Substitutions in a minibinder against ribosomal silencing factor RsfS

The target is ribosomal silencing factor RsfS from an Armatimonadota bacterium.

Target sequence: MTTEEKVSVVLQALDERKAQEIRVLDVSERTQLTDRLIICSGTSNIHIRAVVDRILEMMKERGIKGIRCEGYREARWVLIDFGDVVVHVFDPEERAYYRLEEFWTRAPRPAEASLPASQAG

Starting binder sequence: VSEEEVKKVALKVAFLAYTKALALPNNYKEREDILEVLEHMREVAIKRGAEAVLKIVEEYKERVENEKDPMKAVKELVKELEELVFRVLELLSQ

Here is the predicted structure of the unmutated complex.
């Protein structure tokens, strides 16, 4: 699967589970560590786990394994590492505290970097 | 930073520190703004017990404060945090 296909699958899972405040950051020209960062919020521990479960399920259906998932049990800040795509699922209070995406709004932004509802179709 | 200190760093904390540092070169050059971000990274490192991150951030806070061109220090910080993420990933694969 290409990086863009992985992003599309993750965004579809996020849309299906109604994850909130979805941001997609293209970091491919800034680092060799990963290519895309996807940041979103869930409204409760149960919601966050449901979001993470759906992401992992859909990626597994596409043959993507070897995933590192950190913070799932507490479900306040979960990282999912797919290599070229890294996903952060936050509780809103944790997201506000860590400010992971601070200052990224100044970079030139691809027209379709945010969650597009049309990709769910 | 030692292997024992690296082992104490959760992957998500290493990625967070790296991601915040990665944004700095492209978005502003003011010393005070850079120091504000580094101070927040320091607070996170303390809260999370991430000793390797704390050591790196404290070193680079001092360098940003004292160097004529703080952006040189920032670029080196980015490389050091990238290496930290790789070291954490390497330990997780064992």
């Amino acid at each position: 699967m290409t990086t863009e296909e992985k992003v599309s699958v993750v965004l579809q899972a996020l849309d299906e589970r109604k994850a909130q405040e979805i941001r997609v950051l293209d970091v491919s020209e800034r680092t060799q560590l990963t290519d895309r960062l996807i940041i979103c919020s869930g409204t409760s521990n149960i919601h966050i786990r449901a979001v993470v479960d759906r992401i992992l399920e859909m990626m597994k259906e596409r043959g993507i394994k070897g995933i590192r998932c950190e913070g799932y049990r507490e479900a306040r800040w979960v990282l999912i590492d797919f290599g070229d795509v890294v996903v952060h699922v936050f509780d809103p209070e944790e997201r506000a505290y860590y400010r992971l995406e601070e200052f990224w709004t100044r970079a030139p932004r691809p027209a379709e970097a945010s969650l597009p509802a049309s990709q769910a179709g | 930073v030692s292997e024992e200190e690296v082992k104490k760093v959760a992957l998500k904390v290493a990625f967070l520190a790296y991601t915040k540092a990665l944004a700095l070169p492209n978005n502003y050059k003011e010393r005070e703004d850079i120091l504000e971000v580094l101070e927040h990274m320091r607070e996170v490192a303390i809260k999370r017990g991430a000793e390797a991150v704390l050591k790196i951030v404290e070193e680079y806070k001092e360098r940003v404060e004292n160097e004529k061109d703080p952006m040189k220090a920032v670029k080196e910080l980015v490389k050091e945090l990238e290496e930290l993420v790789f070291r954490v990933l390497e330990l997780l694969s064992q």

All structures and binding outcomes described here are computed predictions, not measurements.

Predicted affinity for the N26V, E82L, F86Y mutant falls sharply relative to the starting binder. In that binder, Asn26 rests against target Arg30, Glu82 hydrogen-bonds to target Thr31, and both Glu82 and Phe86 touch target Leu33. Leucine cannot make that side-chain bond, but the mutant has no reliable modelled placement, and the three effects cannot be separated.

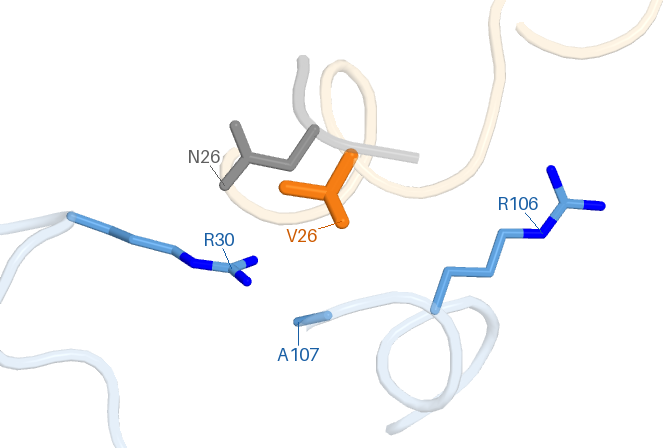
N26V, overlaid on the earlier pose near target Arg30 and Arg106, with the old side chain gray, the new one orange and target residues blue. In every panel, a dashed line is a polar contact in that particular model; some don't hold up in repeat predictions, and the text doesn't count them.

Within the binder, the L16K substitution greatly decreases predicted affinity. Leu16, on the second helix, sits among target Trp77, Tyr98 and Leu100. No dependable complex emerges with lysine, probably because burying a charge in this hydrophobic patch is costly.

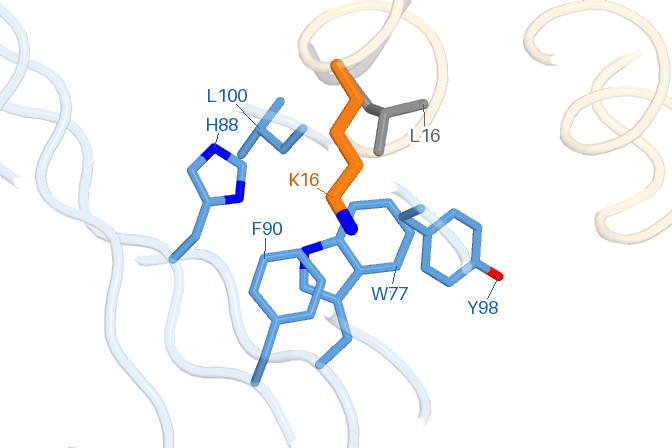
L16K, overlaid on the earlier pose near target Trp77, Tyr98 and Leu100.

The combined effect of A10F, K12G and R48Y is to reduce predicted binding severely. Binder Ala10 only grazes target Glu70, whereas Lys12 lies against target Glu70, Trp77 and Leu79, and Arg48 hydrogen-bonds to target Tyr98. Glycine removes the Lys12 side chain and may loosen the helix, but the mutant's placement is uncertain and no single cause can be assigned.

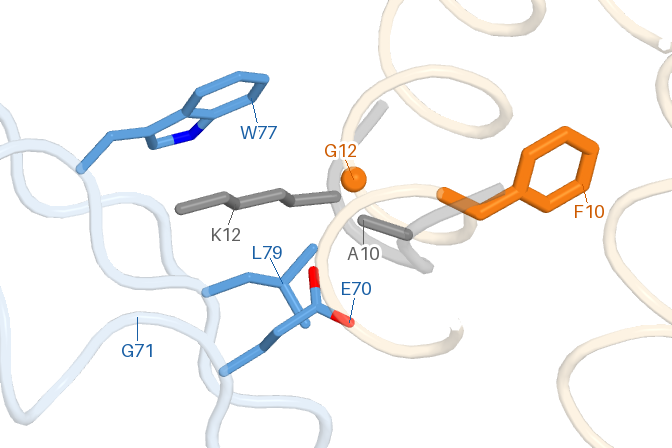
K12G and A10F, overlaid on the earlier pose near target Glu70, Trp77 and Leu79.

The predicted affinity conferred by K20Y exceeds that of the running best, so far the starting binder. Lys20, on the second helix, hydrogen-bonds to the backbone of target Tyr98 and Arg99. Tyrosine keeps the bond to Tyr98 and lays its ring against target Leu100 and Phe103, while binder His40 also comes to touch Phe103. The gain plausibly comes from covering hydrophobic surface while retaining a polar tip. K20Y is carried forward.

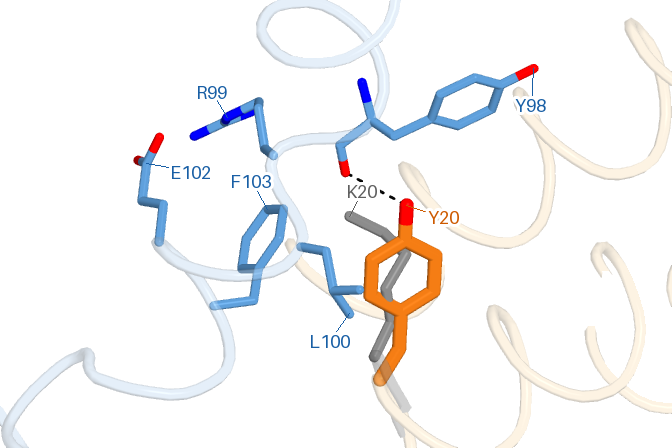
K20Y with target Tyr98, Arg99, Leu100 and Phe103.

Applied to the running best, L22M, N26Q and L89I are together roughly neutral for predicted binding. Binder Met22 stays against target Thr31 and Trp104 and reaches Val27, Gln26 adds a hydrogen bond to target Arg30, and Ile89 touches target Arg68. These conservative exchanges seem to offer little net advantage and are not kept.

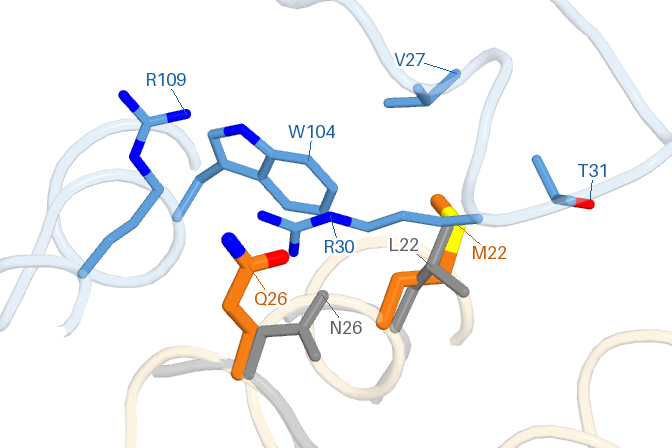
L22M and N26Q with target Val27, Arg30, Thr31 and Trp104.

The modelled interface of the E30I mutant is likely far worse than that of the running best. Neither residue at this binder loop position makes a lasting contact with the target. The binder nevertheless shifts, and the backbones of its Leu11 and Lys12 lose their hydrogen bonds to target Glu70. The effect appears indirect, perhaps acting through the shape of the loop.

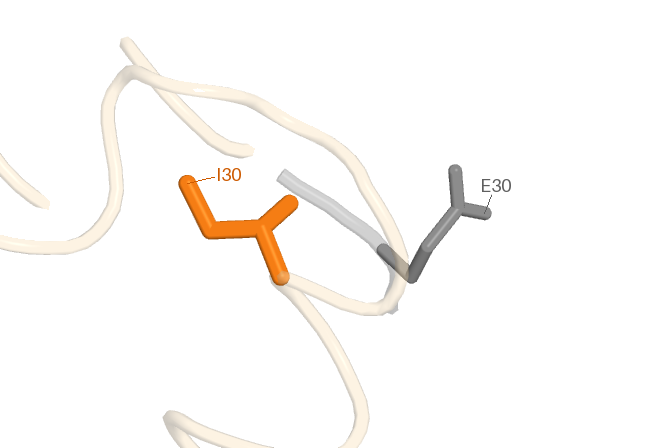
E30I, with the old binder overlaid on the new pose and no target residue near enough to draw.

Predicted affinity for the K12A mutant goes down. Binder Ala12 keeps the backbone bond to target Glu70 and still touches target Trp77 and Leu79, but loses the lysine's packing against Glu70 and its hydrogen bond to the Trp77 backbone. Both the length and the amino group of lysine therefore seem useful, and Lys12 stays.

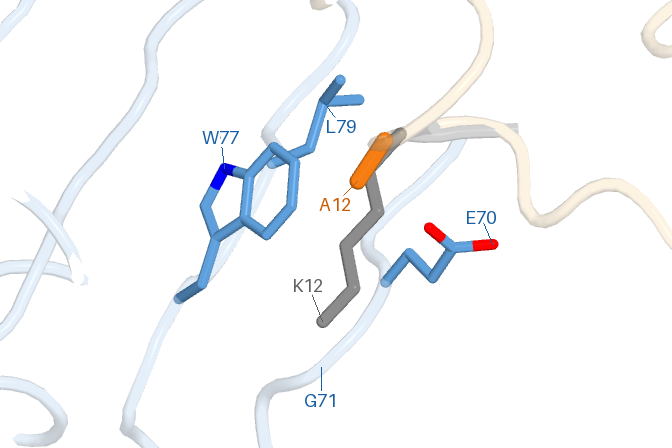
K12A with target Glu70, Gly71, Trp77 and Leu79.

Within the binder, V37A, V44L and L92I together greatly decrease predicted affinity. Positions 37 and 44, on the third helix, still touch target Phe103 and Tyr98, respectively. Position 92 still touches target Arg68, although its backbone bond to that residue is gone. Such small contact changes do not explain so large a loss.

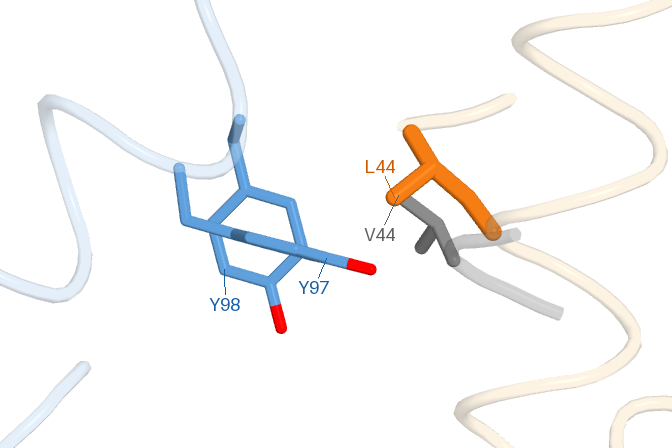
V44L with target Tyr97 and Tyr98.

The net effect of N27Q, V37W and L89T is to reduce predicted binding. Binder Gln27 hydrogen-bonds to the backbone of target Phe103 and Arg106 instead of Trp104, and Thr89 touches target Arg68. Trp37 reaches target Arg99 as well as Phe103, but binder Tyr20 loses contact with target Leu100, and binder His40 with Phe103. The bulky indole may displace its neighbours, though it is not tested alone.

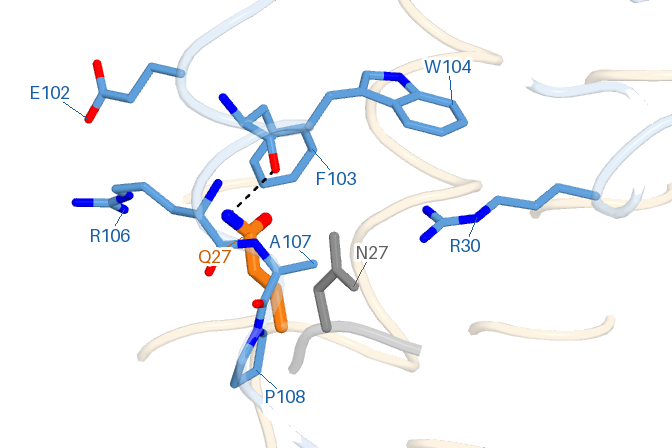
N27Q with target Phe103, Trp104 and Arg106.

The predicted affinity conferred by T19S, N26D and L92P trails that of the running best. Binder Ser19 hydrogen-bonds to target Trp104 but gives up the threonine's packing against target Leu37 and Leu100. Asp26 forms a salt bridge with target Arg30, while Pro92 no longer engages target Arg68. Binder Phe15 also moves off target Leu79 and Val86. The lost packing may outweigh the new polar bonds.

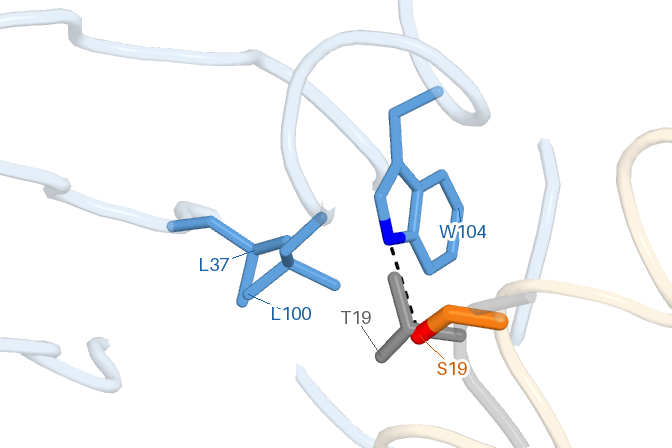
T19S with target Leu37, Leu100 and Trp104.

Applied to the running best, F15Y, Y18H and T19H favor binding in the model. All lie on the second helix. Tyr15 preserves the phenylalanine's packing against target Leu33, Leu79 and Val86 and adds a hydrogen bond to target Asp81. His19 stays against target Leu37 and Leu100 and hydrogen-bonds to target His88. His18 still touches target Thr31 and Leu33, though without the tyrosine's bond to Thr31 in this model. Adding polar bonds while preserving packing may explain the gain, but the individual contributions are unknown. All three are carried forward.

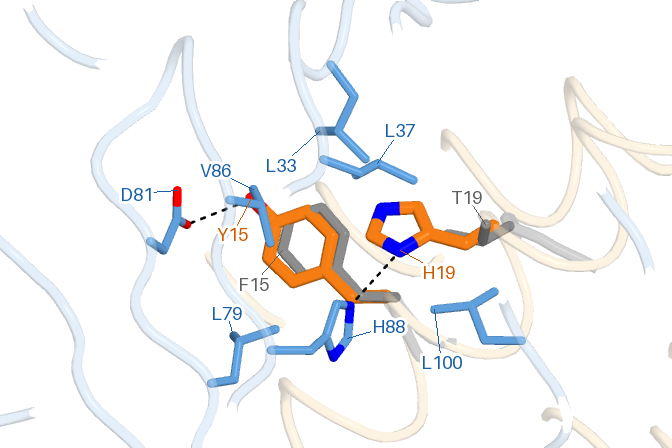
T19H and F15Y with target Leu33, Leu37, Leu79, Asp81, Val86 and His88.

The modelled interface of the P25A, Y28F, L89K mutant is likely better than that of the running best. Lys89, on the binder's fifth helix, trades a contact with target Arg68 for a salt bridge to target Asp81. In a binder loop, Phe28 lies against target Phe103 and Arg106, where tyrosine bonded to the Phe103 backbone. Position 25 makes no lasting contact, but alanine suits a helix better than proline, and neighbouring Asn26 now bonds to target Arg30 and touches Trp104. Any of these could contribute, and all three substitutions are kept.

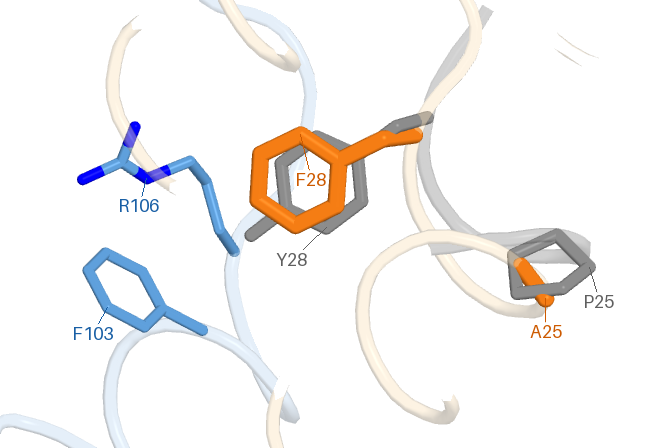
Y28F and P25A with target Phe103 and Arg106.

Predicted affinity for the K47Y mutant stays about the same. Lysine and tyrosine at this third-helix position both rest against target Tyr97, and the ring finds no further partner. Lys47 is retained.

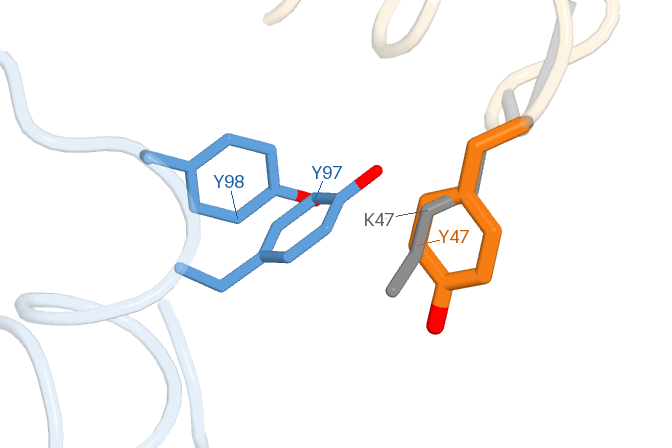
K47Y with target Tyr97 and Tyr98.

Within the binder, L11I, E36Q and R48N together decrease predicted affinity. Binder Gln36 loses the glutamate's salt bridges to target Arg99 and Arg106. Ile11 keeps its backbone bond to target Glu70 but leaves target Leu79, and Asn48 exchanges packing on target Trp77 for a hydrogen bond to Tyr98. Removing the charge that pairs with the arginines is a plausible cause, although the lost packing may also matter.

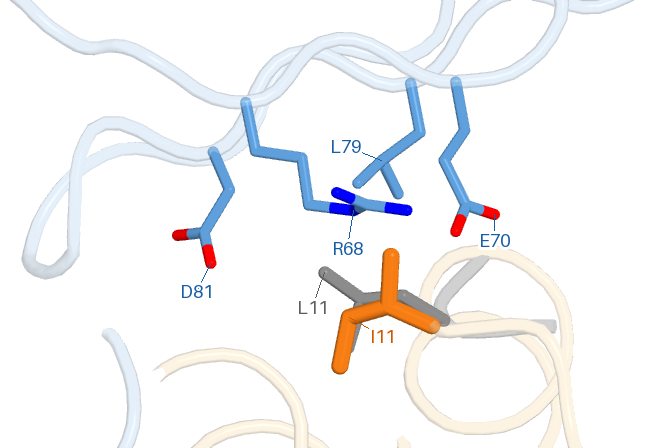
L11I with target Arg68, Glu70, Leu79 and Asp81.

The effect of E59K is to leave predicted binding essentially as it was. Neither residue at this fourth-helix position engages the target, which probably explains why the charge reversal is tolerated. It is not kept.

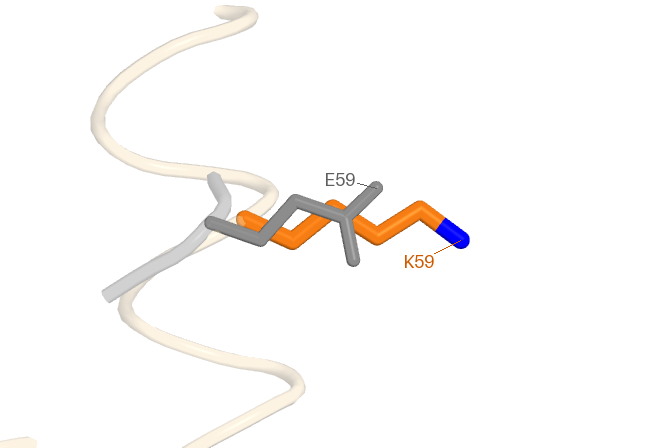
E59K, with no target residue near enough to draw.

The predicted affinity conferred by L11Y roughly equals that of the running best. Binder Tyr11 keeps the leucine's contacts with target Arg68, Glu70 and Leu79 and adds a hydrogen bond to target Asp81. Binder Tyr15 and Lys89 already engage that aspartate in the running best, so another partner may add little. Leu11 stays.

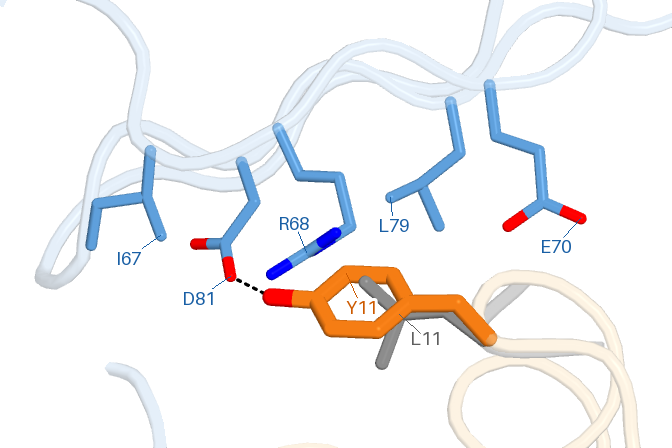
L11Y with target Arg68, Glu70, Leu79 and Asp81.

The best design overall carries F15Y, Y18H, T19H, K20Y, P25A, Y28F and L89K. It is predicted to bind far better than the starting binder, with a confidently modelled interface.

Final binder sequence: VSEEEVKKVALKVAYLAHHYALALANNFKEREDILEVLEHMREVAIKRGAEAVLKIVEEYKERVENEKDPMKAVKELVKELEELVFRVKELLSQ

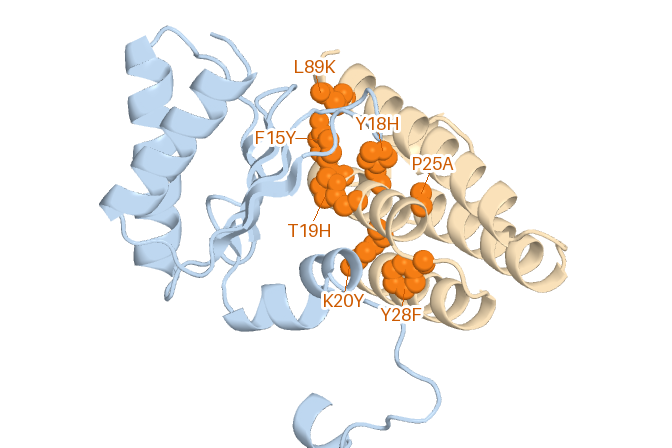
The final complex, with the target pale blue, the binder pale orange and side chains that differ from the start shown as orange spheres.

Against RsfS, the predictions favor a binder whose second helix covers hydrophobic surface while reaching nearby polar groups. Single substitutions give the clearest evidence, supporting hydrophobic leucine at binder position 16 against target Trp77, Tyr98 and Leu100, long, basic lysine at 12 beside target Glu70 and Trp77, and tyrosine at 20 over target Leu100 and Phe103. Grouped substitutions support polar rings at 15 and 19, bonding to target Asp81 and His88, phenylalanine at 28 against target Phe103, a positive charge at 89 facing target Asp81, and a negative charge at 36 facing target Arg99 and Arg106.

The predictions disfavor lysine at binder position 16, a shortened side chain at 12, and isoleucine in place of Glu30, even though that loop residue has no lasting target contact. Less certainly, they argue for keeping valine at 37, since mutants with either alanine or tryptophan there fare worse. Additional hydrogen bonds do not by themselves raise predicted affinity, and seem most useful where the surrounding packing is preserved.